Our target is a four-helix bundle protein from an unclassified Microcoleus, and the sequence we use may be just one domain of it.

Target sequence: MSHREQYIWQRGIYLCQLCYELTKSFHPSELYGITSQIRCASVSIPANIAEGYGRVTRQEYIRYLRIALGSLRELDTHLVISEKVGFAAL

The site is a mostly helical surface. Its hydrophobic middle includes Leu15, Leu18, Cys19, Leu22 and Leu79, bordered by the more polar Tyr7, Arg11, Tyr14 and Glu21. Our binder is a 118-residue nanobody, numbered sequentially along the chain rather than by an antibody convention.

Starting nanobody: QVQLVESGGGLVRPGGSLRLSCAASGSISSFFAVGWYRQAPGKQRELVARIINPRTTKYADSVKGRFTISRDNAKNAVYLQMNSLKPEDTAVYYCNAFDLRSIDPDYWGQGTQVTVSS

Predicted structure:
């Protein structure tokens, strides 16, 4: 249980790194637009995993994991939008 | 369930070349990132090269200019062209795919050995 929880936090950090690498290639005019949205959603994922890890009850822990999953779905949506409107470095 | 199978490893002299291949049972175009990692004996697994879908690449500093990652969506494969090989490149090389749609996002191959020696 604890190793898996540490693993998903570590992979959440790695996801943030990937999102920053990806968005470095986005047009600078999007720095406070879709770039900011992608980066913000990505950092929320490991942040909420860590917040849940510090909770006393299993129900609170699960609540924070659900918030992290919500951020993951938000991130995926932003990535789809960036591809469809052509912000990705093509 | 995605399976990754590496091939193309072997023994090569310093300065030589190898091309690693990673065949996927699922569509590689659906993964957020695909790439190659390596692990030498007694060391931690380290990034060699990766593609963040569709075309954003990153290389470890130690391999820039010598290695090239590519993918072929039609053949459902990821490649690592390794030129100017050095003894320091000796390691087991692993293919990785990173899937955003899973809380456990990683798929790993079993690895292929690359040995660079005189």
């Amino acid at each position: 249980m604890s190793h898996r929880e540490q693993y998903i936090w570590q992979r959440g950090i790695y996801l943030c790194q990937l999102c920053y690498e990806l968005t470095k290639s986005f047009h600078p005019s999007e720095l406070y637009g879709i770039t900011s949205q992608i980066r913000c959603a990505s950092v929320s994922i490991p942040a909420n995993i860590a917040e849940g890890y510090g909770r006393v009850t299993r129900q609170e822990y699960i609540r924070y994991l659900r918030i992290a999953l919500g951020s993951l779905r938000e991130l995926d949506t932003h990535l789809v939008i960036s591809e469809k409107v052509g912000f990705a470095a093509l | 369930q995605v399976q990754l199978v590496e091939s193309g490893g072997g023994l090569v002299r310093p300065g030589g070349s190898l091309r690693l291949s990673c065949a996927a049972s699922g569509s590689i175009s659906s993964f957020f990132a695909v790439g190659w990692y390596r692990q030498a004996p007694g060391k931690q697994r380290e990034l060699v090269a990766r593609i963040i879908n569709p075309r954003t690449t990153k290389y470890a500093d130690s391999v820039k200019g010598r290695f090239t990652i590519s993918r072929d969506n039609a053949k459902n494969a990821v490649y690592l062209q390794m030129n100017s090989l050095k003894p320091e490149d000796t390691a087991v090389y692993y293919c990785n795919a990173f899937d955003l749609r899973s809380i456990d996002p990683d798929y790993w191959g079993q690895g292929t050995q690359v040995t660079v020696s005189s």

Every structure and outcome here comes from computer prediction, with nothing measured at the bench. We compare each variant with the current lead, the best design so far, and mutations are always in the nanobody.

## Ser30→Gly

We begin with Ser30→Gly in CDR1, where the serine has no steady contact with the target. The mutation is predicted to be harmless. Glycine makes no lasting contact either, so the hydroxyl seems dispensable. We keep the starting design.

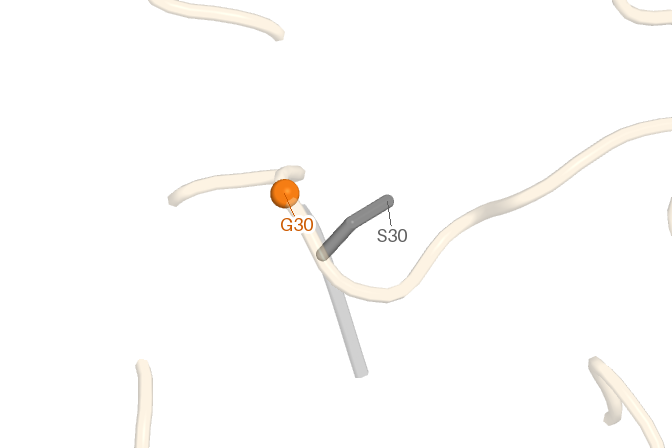
Ser30→Gly, with no target residue near enough to draw; close-ups show the old side chain in gray, the new in orange and target residues in blue. Only one of the repeated predictions is pictured each time, with dashes for its possible hydrogen bonds; the text counts only contacts that most of the models share.

## Leu100→Gly

Leu100→Gly takes us to CDR3, where the leucine rests against the target's Leu15 and Leu72. This variant is expected to reduce affinity sharply, and we drop it. No reliable binding arrangement emerges. Glycine probably leaves a hydrophobic gap and may also loosen the loop.

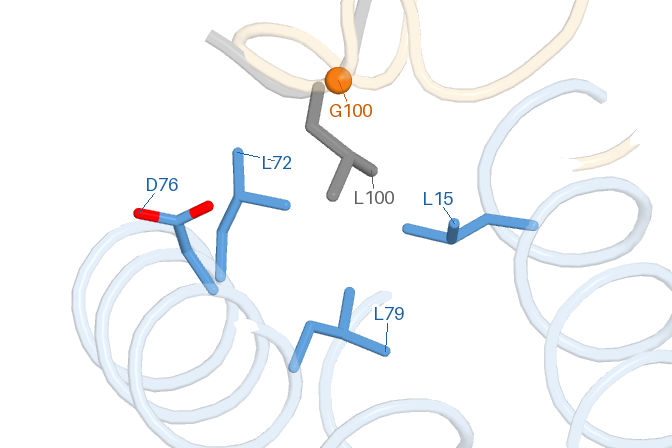
Leu100→Gly, overlaid on the earlier pose, with the target's Leu15, Leu72, Asp76 and Leu79.

## Val34→Leu

Val34→Leu enlarges a CDR1 residue that has no consistent contact with the target. It is predicted to stabilize the complex, and becomes the current lead. Leucine also stays off the target. Elsewhere, the nanobody's Asp104 gains a hydrogen bond to target Tyr7, while its Arg50 stops packing against Tyr14. The effect looks indirect, perhaps through packing within the nanobody.

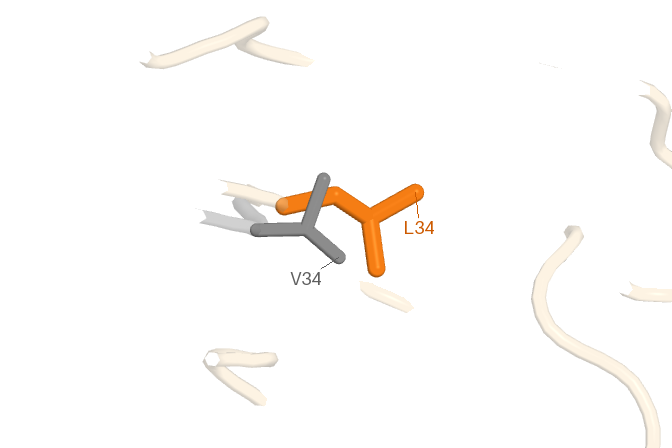
Val34→Leu, with no target residue close enough to show.

## Phe98→Ile

Now take Phe98→Ile in CDR3. In the current lead, this ring lies against the target's Tyr14 and Leu18. The mutation is predicted to be harmful, so phenylalanine stays. Isoleucine keeps Tyr14 but misses Leu18. Despite a few new contacts elsewhere, the nanobody's Phe32 and Thr56 leave Leu22, and the Asp104 hydrogen bond disappears. A smaller, branched side chain probably cannot span what the ring covers.

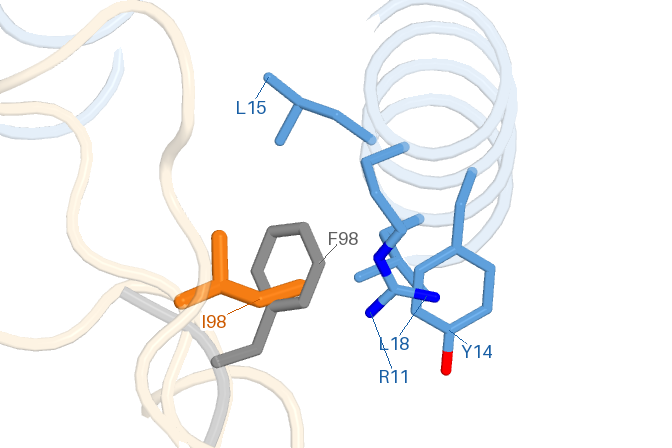
Phe98→Ile beside the target's Arg11, Tyr14, Leu15 and Leu18.

## Thr56→Glu

In CDR2, Thr56→Glu replaces a residue that leans on the target's Leu22. The variant is predicted to destabilize the complex severely, and is set aside. We have no dependable structure to inspect, but a negative charge would plausibly sit poorly against a leucine and near the target's Glu21.

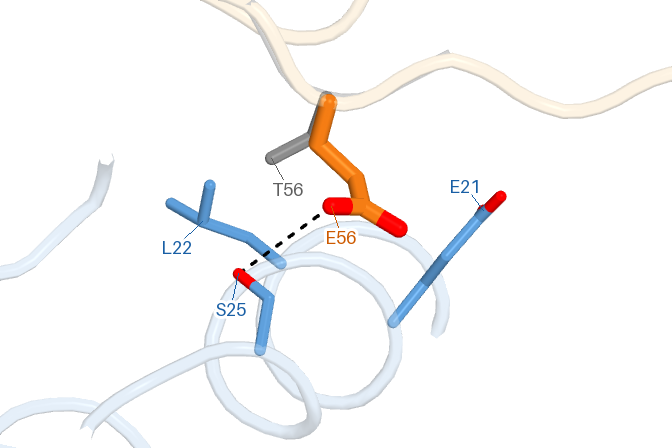
Thr56→Glu with the target's Glu21, Leu22 and Ser25.

## Ser30→Gly alongside Leu34

We revisit Ser30→Gly, this time with Leu34 in place and the serine still free of steady contacts. Predicted affinity is essentially unchanged. Glycine again forms no stable contact, which likely explains the indifference, and the current lead stands.

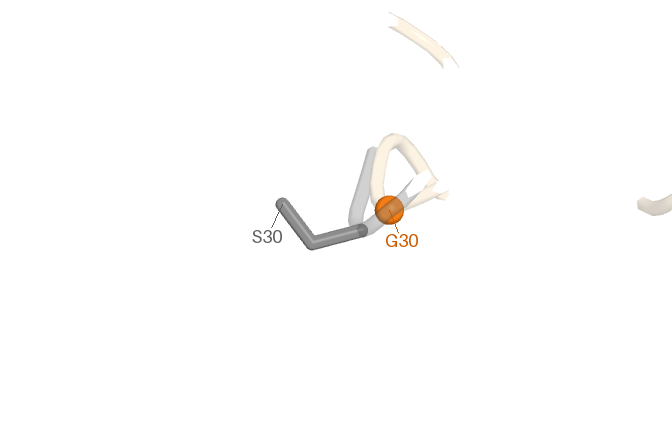
Ser30→Gly, with no target residue within drawing range.

## Phe98→Tyr and Asp106→Ala

This variant pairs Phe98→Tyr with Asp106→Ala. The phenylalanine covers target Tyr14 and Leu18, while the aspartate hydrogen-bonds to Tyr7 and forms a salt bridge with Arg11. Together they are expected to reduce affinity greatly, and neither is kept. The model finds no convincing placement. Alanine cannot make the salt bridge, and tyrosine may bury a hydroxyl, but we cannot separate the two effects.

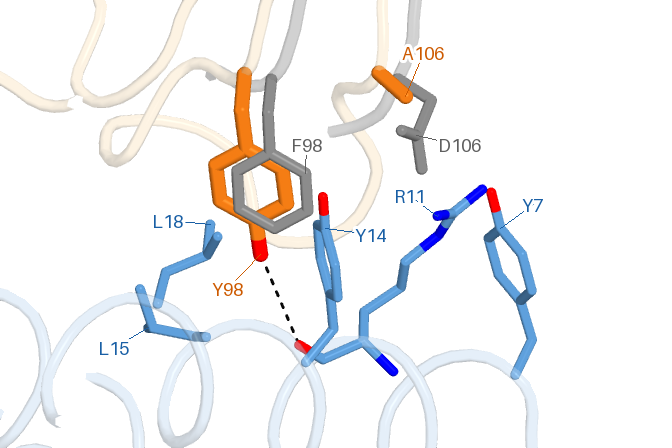
Phe98→Tyr and Asp106→Ala with the target's Tyr7, Arg11, Tyr14, Leu15 and Leu18.

## Lys58→Arg

Lys58→Arg swaps one positive side chain for another, where CDR2 lies against the target's Glu21. The exchange is predicted to be harmless. Arginine keeps that contact, and the nanobody's Pro54 picks up target Ala88. Either long, basic residue seems to suit this acidic neighbor. With no clear gain, we retain lysine.

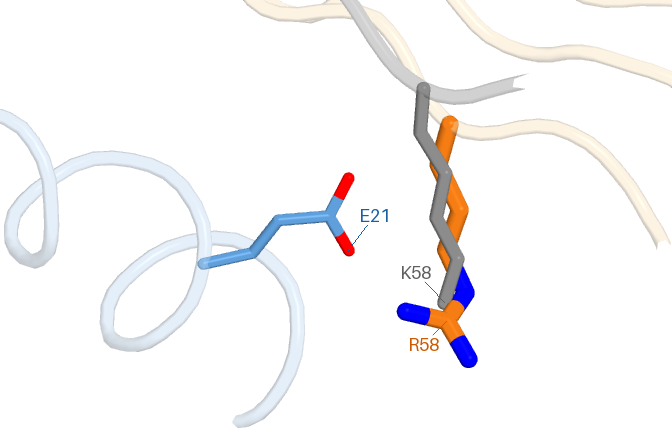
Lys58→Arg next to the target's Glu21.

## Ile52→Arg

Also in CDR2 is Ile52→Arg. The isoleucine nestles among the target's Leu18, Glu21 and Leu22. The prediction is that this is very harmful, so we keep isoleucine. No trustworthy pose results. Although arginine could in principle pair with Glu21, its long, charged side chain probably fits badly against the two leucines.

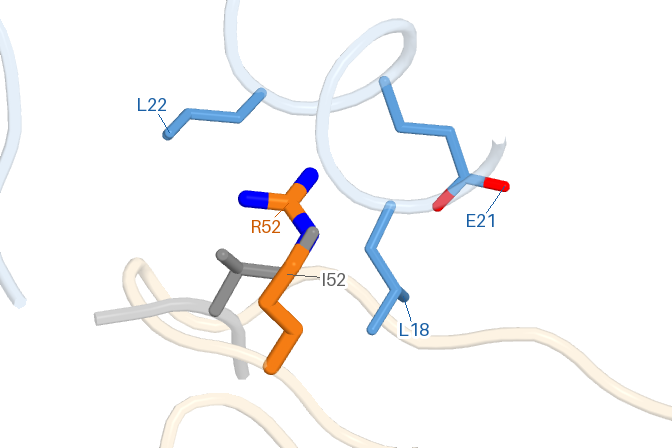
Ile52→Arg among the target's Leu18, Glu21 and Leu22.

## Pro54→Tyr and Asp106→Glu

Here Pro54→Tyr comes with Asp106→Glu. The proline only grazes target Glu83, and the aspartate engages Tyr7 and Arg11. The pair is predicted to destabilize the complex and is not carried forward.

Tyrosine now packs against Glu83, and its CDR2 neighbors add contacts. Glutamate keeps the Arg11 salt bridge but loses the Tyr7 hydrogen bond, and the nanobody's Pro105 comes off Arg11. The longer acid may disturb this polar corner, though either mutation could be responsible.

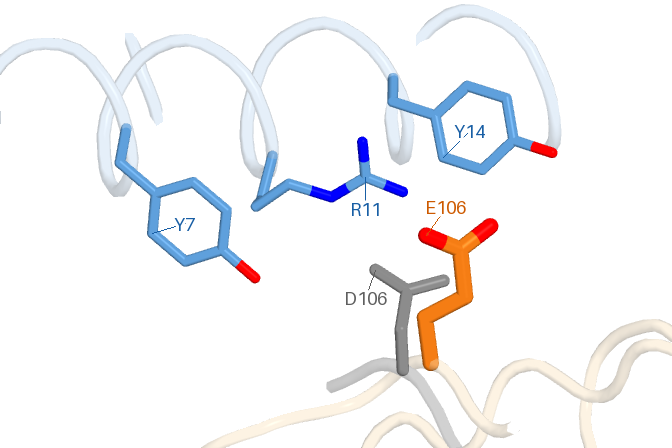
Asp106→Glu with the target's Tyr7, Arg11 and Tyr14.

## Ser30→Gly and Phe32→Trp

Back in CDR1, we combine Ser30→Gly with Phe32→Trp. The serine has no steady partner, whereas the phenylalanine touches the target's Leu15, Leu18, Cys19, Leu22 and Leu79. This variant is expected to enhance affinity, and both mutations enter the current lead.

The pose shifts, leaving tryptophan without any steady target contact. The nanobody's Phe31 steps in against Leu22, Leu79 and Glu83, and Gly30 brushes Leu90, while Thr56 and Pro105 lose contacts. Since Ser30→Gly alone was neutral, tryptophan probably drives the rearrangement, perhaps with glycine's help.

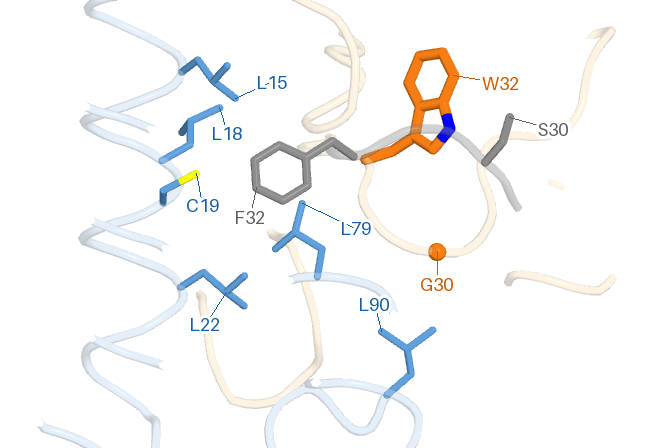
Phe32→Trp and Ser30→Gly with the target's Leu15, Leu18, Cys19, Leu22, Leu79 and Leu90.

## Asp106→Glu alone

Now we try Asp106→Glu by itself. In the shifted pose, the aspartate still forms its salt bridge with target Arg11. A large drop in affinity is expected, and aspartate stays. The model cannot settle on an arrangement. Because the charge is conserved, side-chain length probably matters, which also fits the earlier glutamate variant.

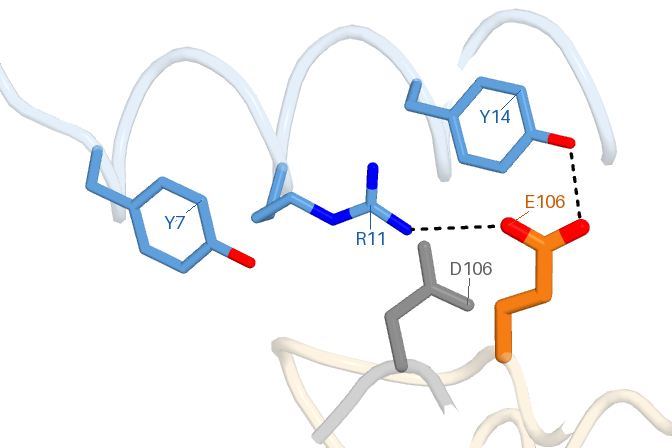
Asp106→Glu near the target's Tyr7, Arg11 and Tyr14.

## Arg55→Asn and Asp106→Trp

Arg55→Asn changes a CDR2 residue in faint contact with target Ser25 and Phe87, and Asp106→Trp changes the salt-bridge partner of Arg11. The combination is predicted to be highly harmful, and we discard it. It yields no credible pose. Replacing the small acid with a bulky ring is the likelier cause, though Arg55→Asn is never tested alone.

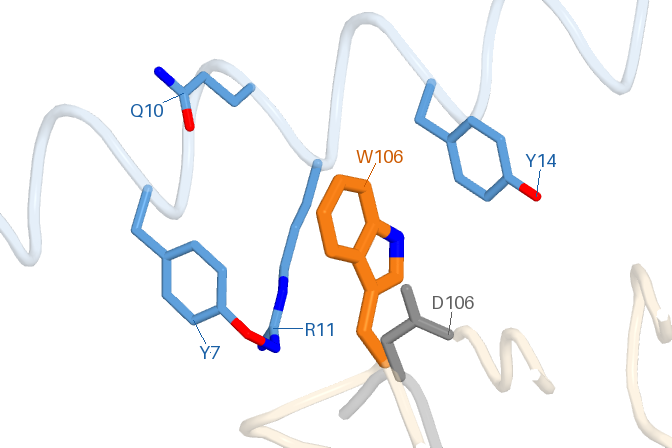
Asp106→Trp with the target's Tyr7, Gln10, Arg11 and Tyr14.

## Leu100→Lys

With Leu100→Lys we return to a leucine that now sits against the target's Leu15 and Leu18. This is predicted to destabilize the complex badly, so the current lead holds. The nanobody's placement becomes uncertain. Lysine would bring a charge onto a greasy surface, and together with the glycine result, this suggests a need for hydrophobic bulk.

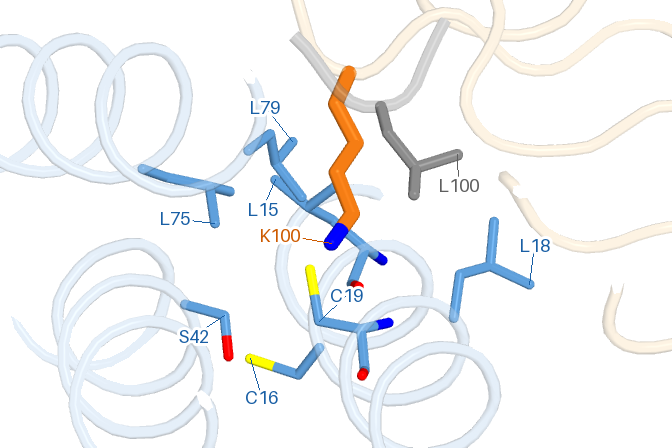
Leu100→Lys, overlaid on the earlier pose, with the target's Leu15, Cys16, Leu18, Cys19, Ser42, Leu75 and Leu79.

## Pro105→Ile

Pro105→Ile alters a CDR3 residue that has no steady target contact in the current lead. The mutation is predicted to be helpful, and we carry it forward. Isoleucine makes no persistent contact either, so the contacts do not explain the gain. Removing proline's ring may let the loop adopt a more suitable shape.

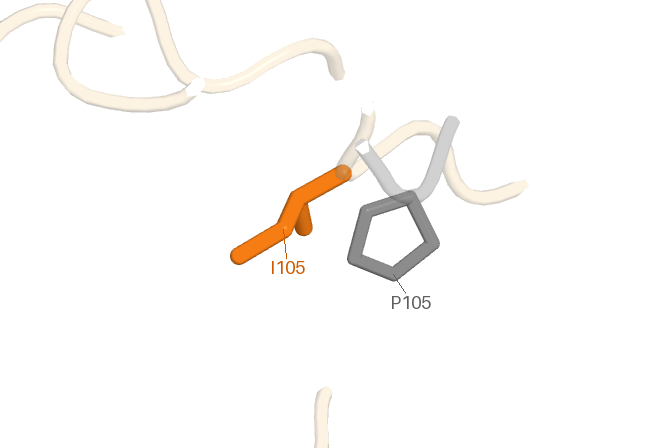
Pro105→Ile, with no target residue near enough to appear.

## Trp32→Phe

Trp32→Phe restores the original residue, replacing a tryptophan that has no steady hold on the target. It is expected to enhance affinity, and becomes the current lead.

The pose shifts again. Phe32 regains the target's Leu15, Leu18, Cys19, Leu22 and Leu79, while Phe31 withdraws. In CDR3, the backbones of Ile103 and Ile105 hydrogen-bond to target Arg11, and that of Asp104 to Tyr7. Since the opposite swap was favored earlier, the preferred ring probably depends on context, now including Gly30 and Ile105. Isoleucine notably offers a backbone NH that proline lacks.

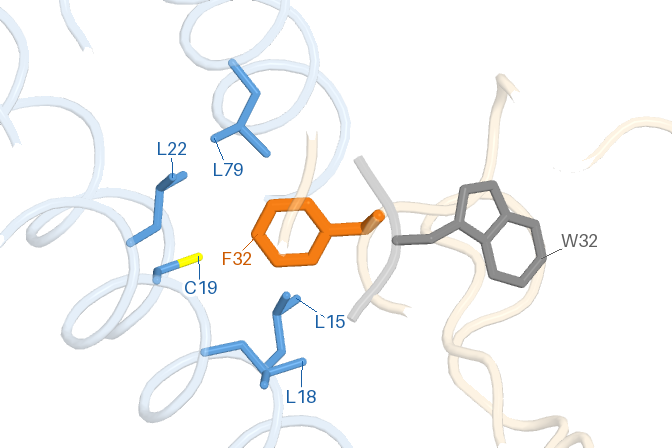
Trp32→Phe with the target's Leu15, Leu18, Cys19, Leu22 and Leu79.

That variant is our best overall. It carries Ser30→Gly, Val34→Leu and Pro105→Ile, and is expected to bind far more strongly than the starting nanobody, with a confidently modelled interface.

Final nanobody: QVQLVESGGGLVRPGGSLRLSCAASGSISGFFALGWYRQAPGKQRELVARIINPRTTKYADSVKGRFTISRDNAKNAVYLQMNSLKPEDTAVYYCNAFDLRSIDIDYWGQGTQVTVSS

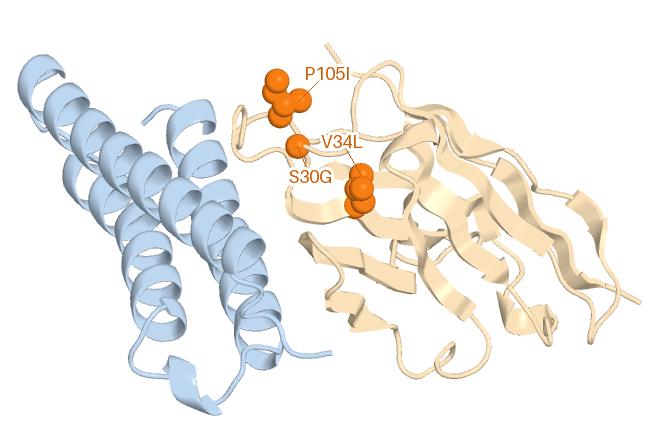
The final complex, with the target in pale blue, the nanobody in pale orange and side chains that differ from the start as orange spheres.

So what does this target want? The predictions favor hydrophobic cover for its leucine-rich middle, supplied by the nanobody's Phe32, Ile52, Phe98 and Leu100. Around that they favor polar partners. The nanobody's Tyr37 and Arg50 hydrogen-bond to target Tyr14, Arg50 and Lys58 pair with Glu21, and the small Thr56 packs against Leu22 while hydrogen-bonding to Ser25. Target Arg11 is best served by the short acid Asp106 and the nearby CDR3 backbone. Leucine at nanobody position 34 and isoleucine at 105 seem to help mainly by shaping the binder, while position 30 tolerates serine or glycine.

The predictions argue against putting a charge at nanobody positions 52, 56 or 100, shrinking the side chains at 98 or 100, and replacing Asp106, even with glutamate.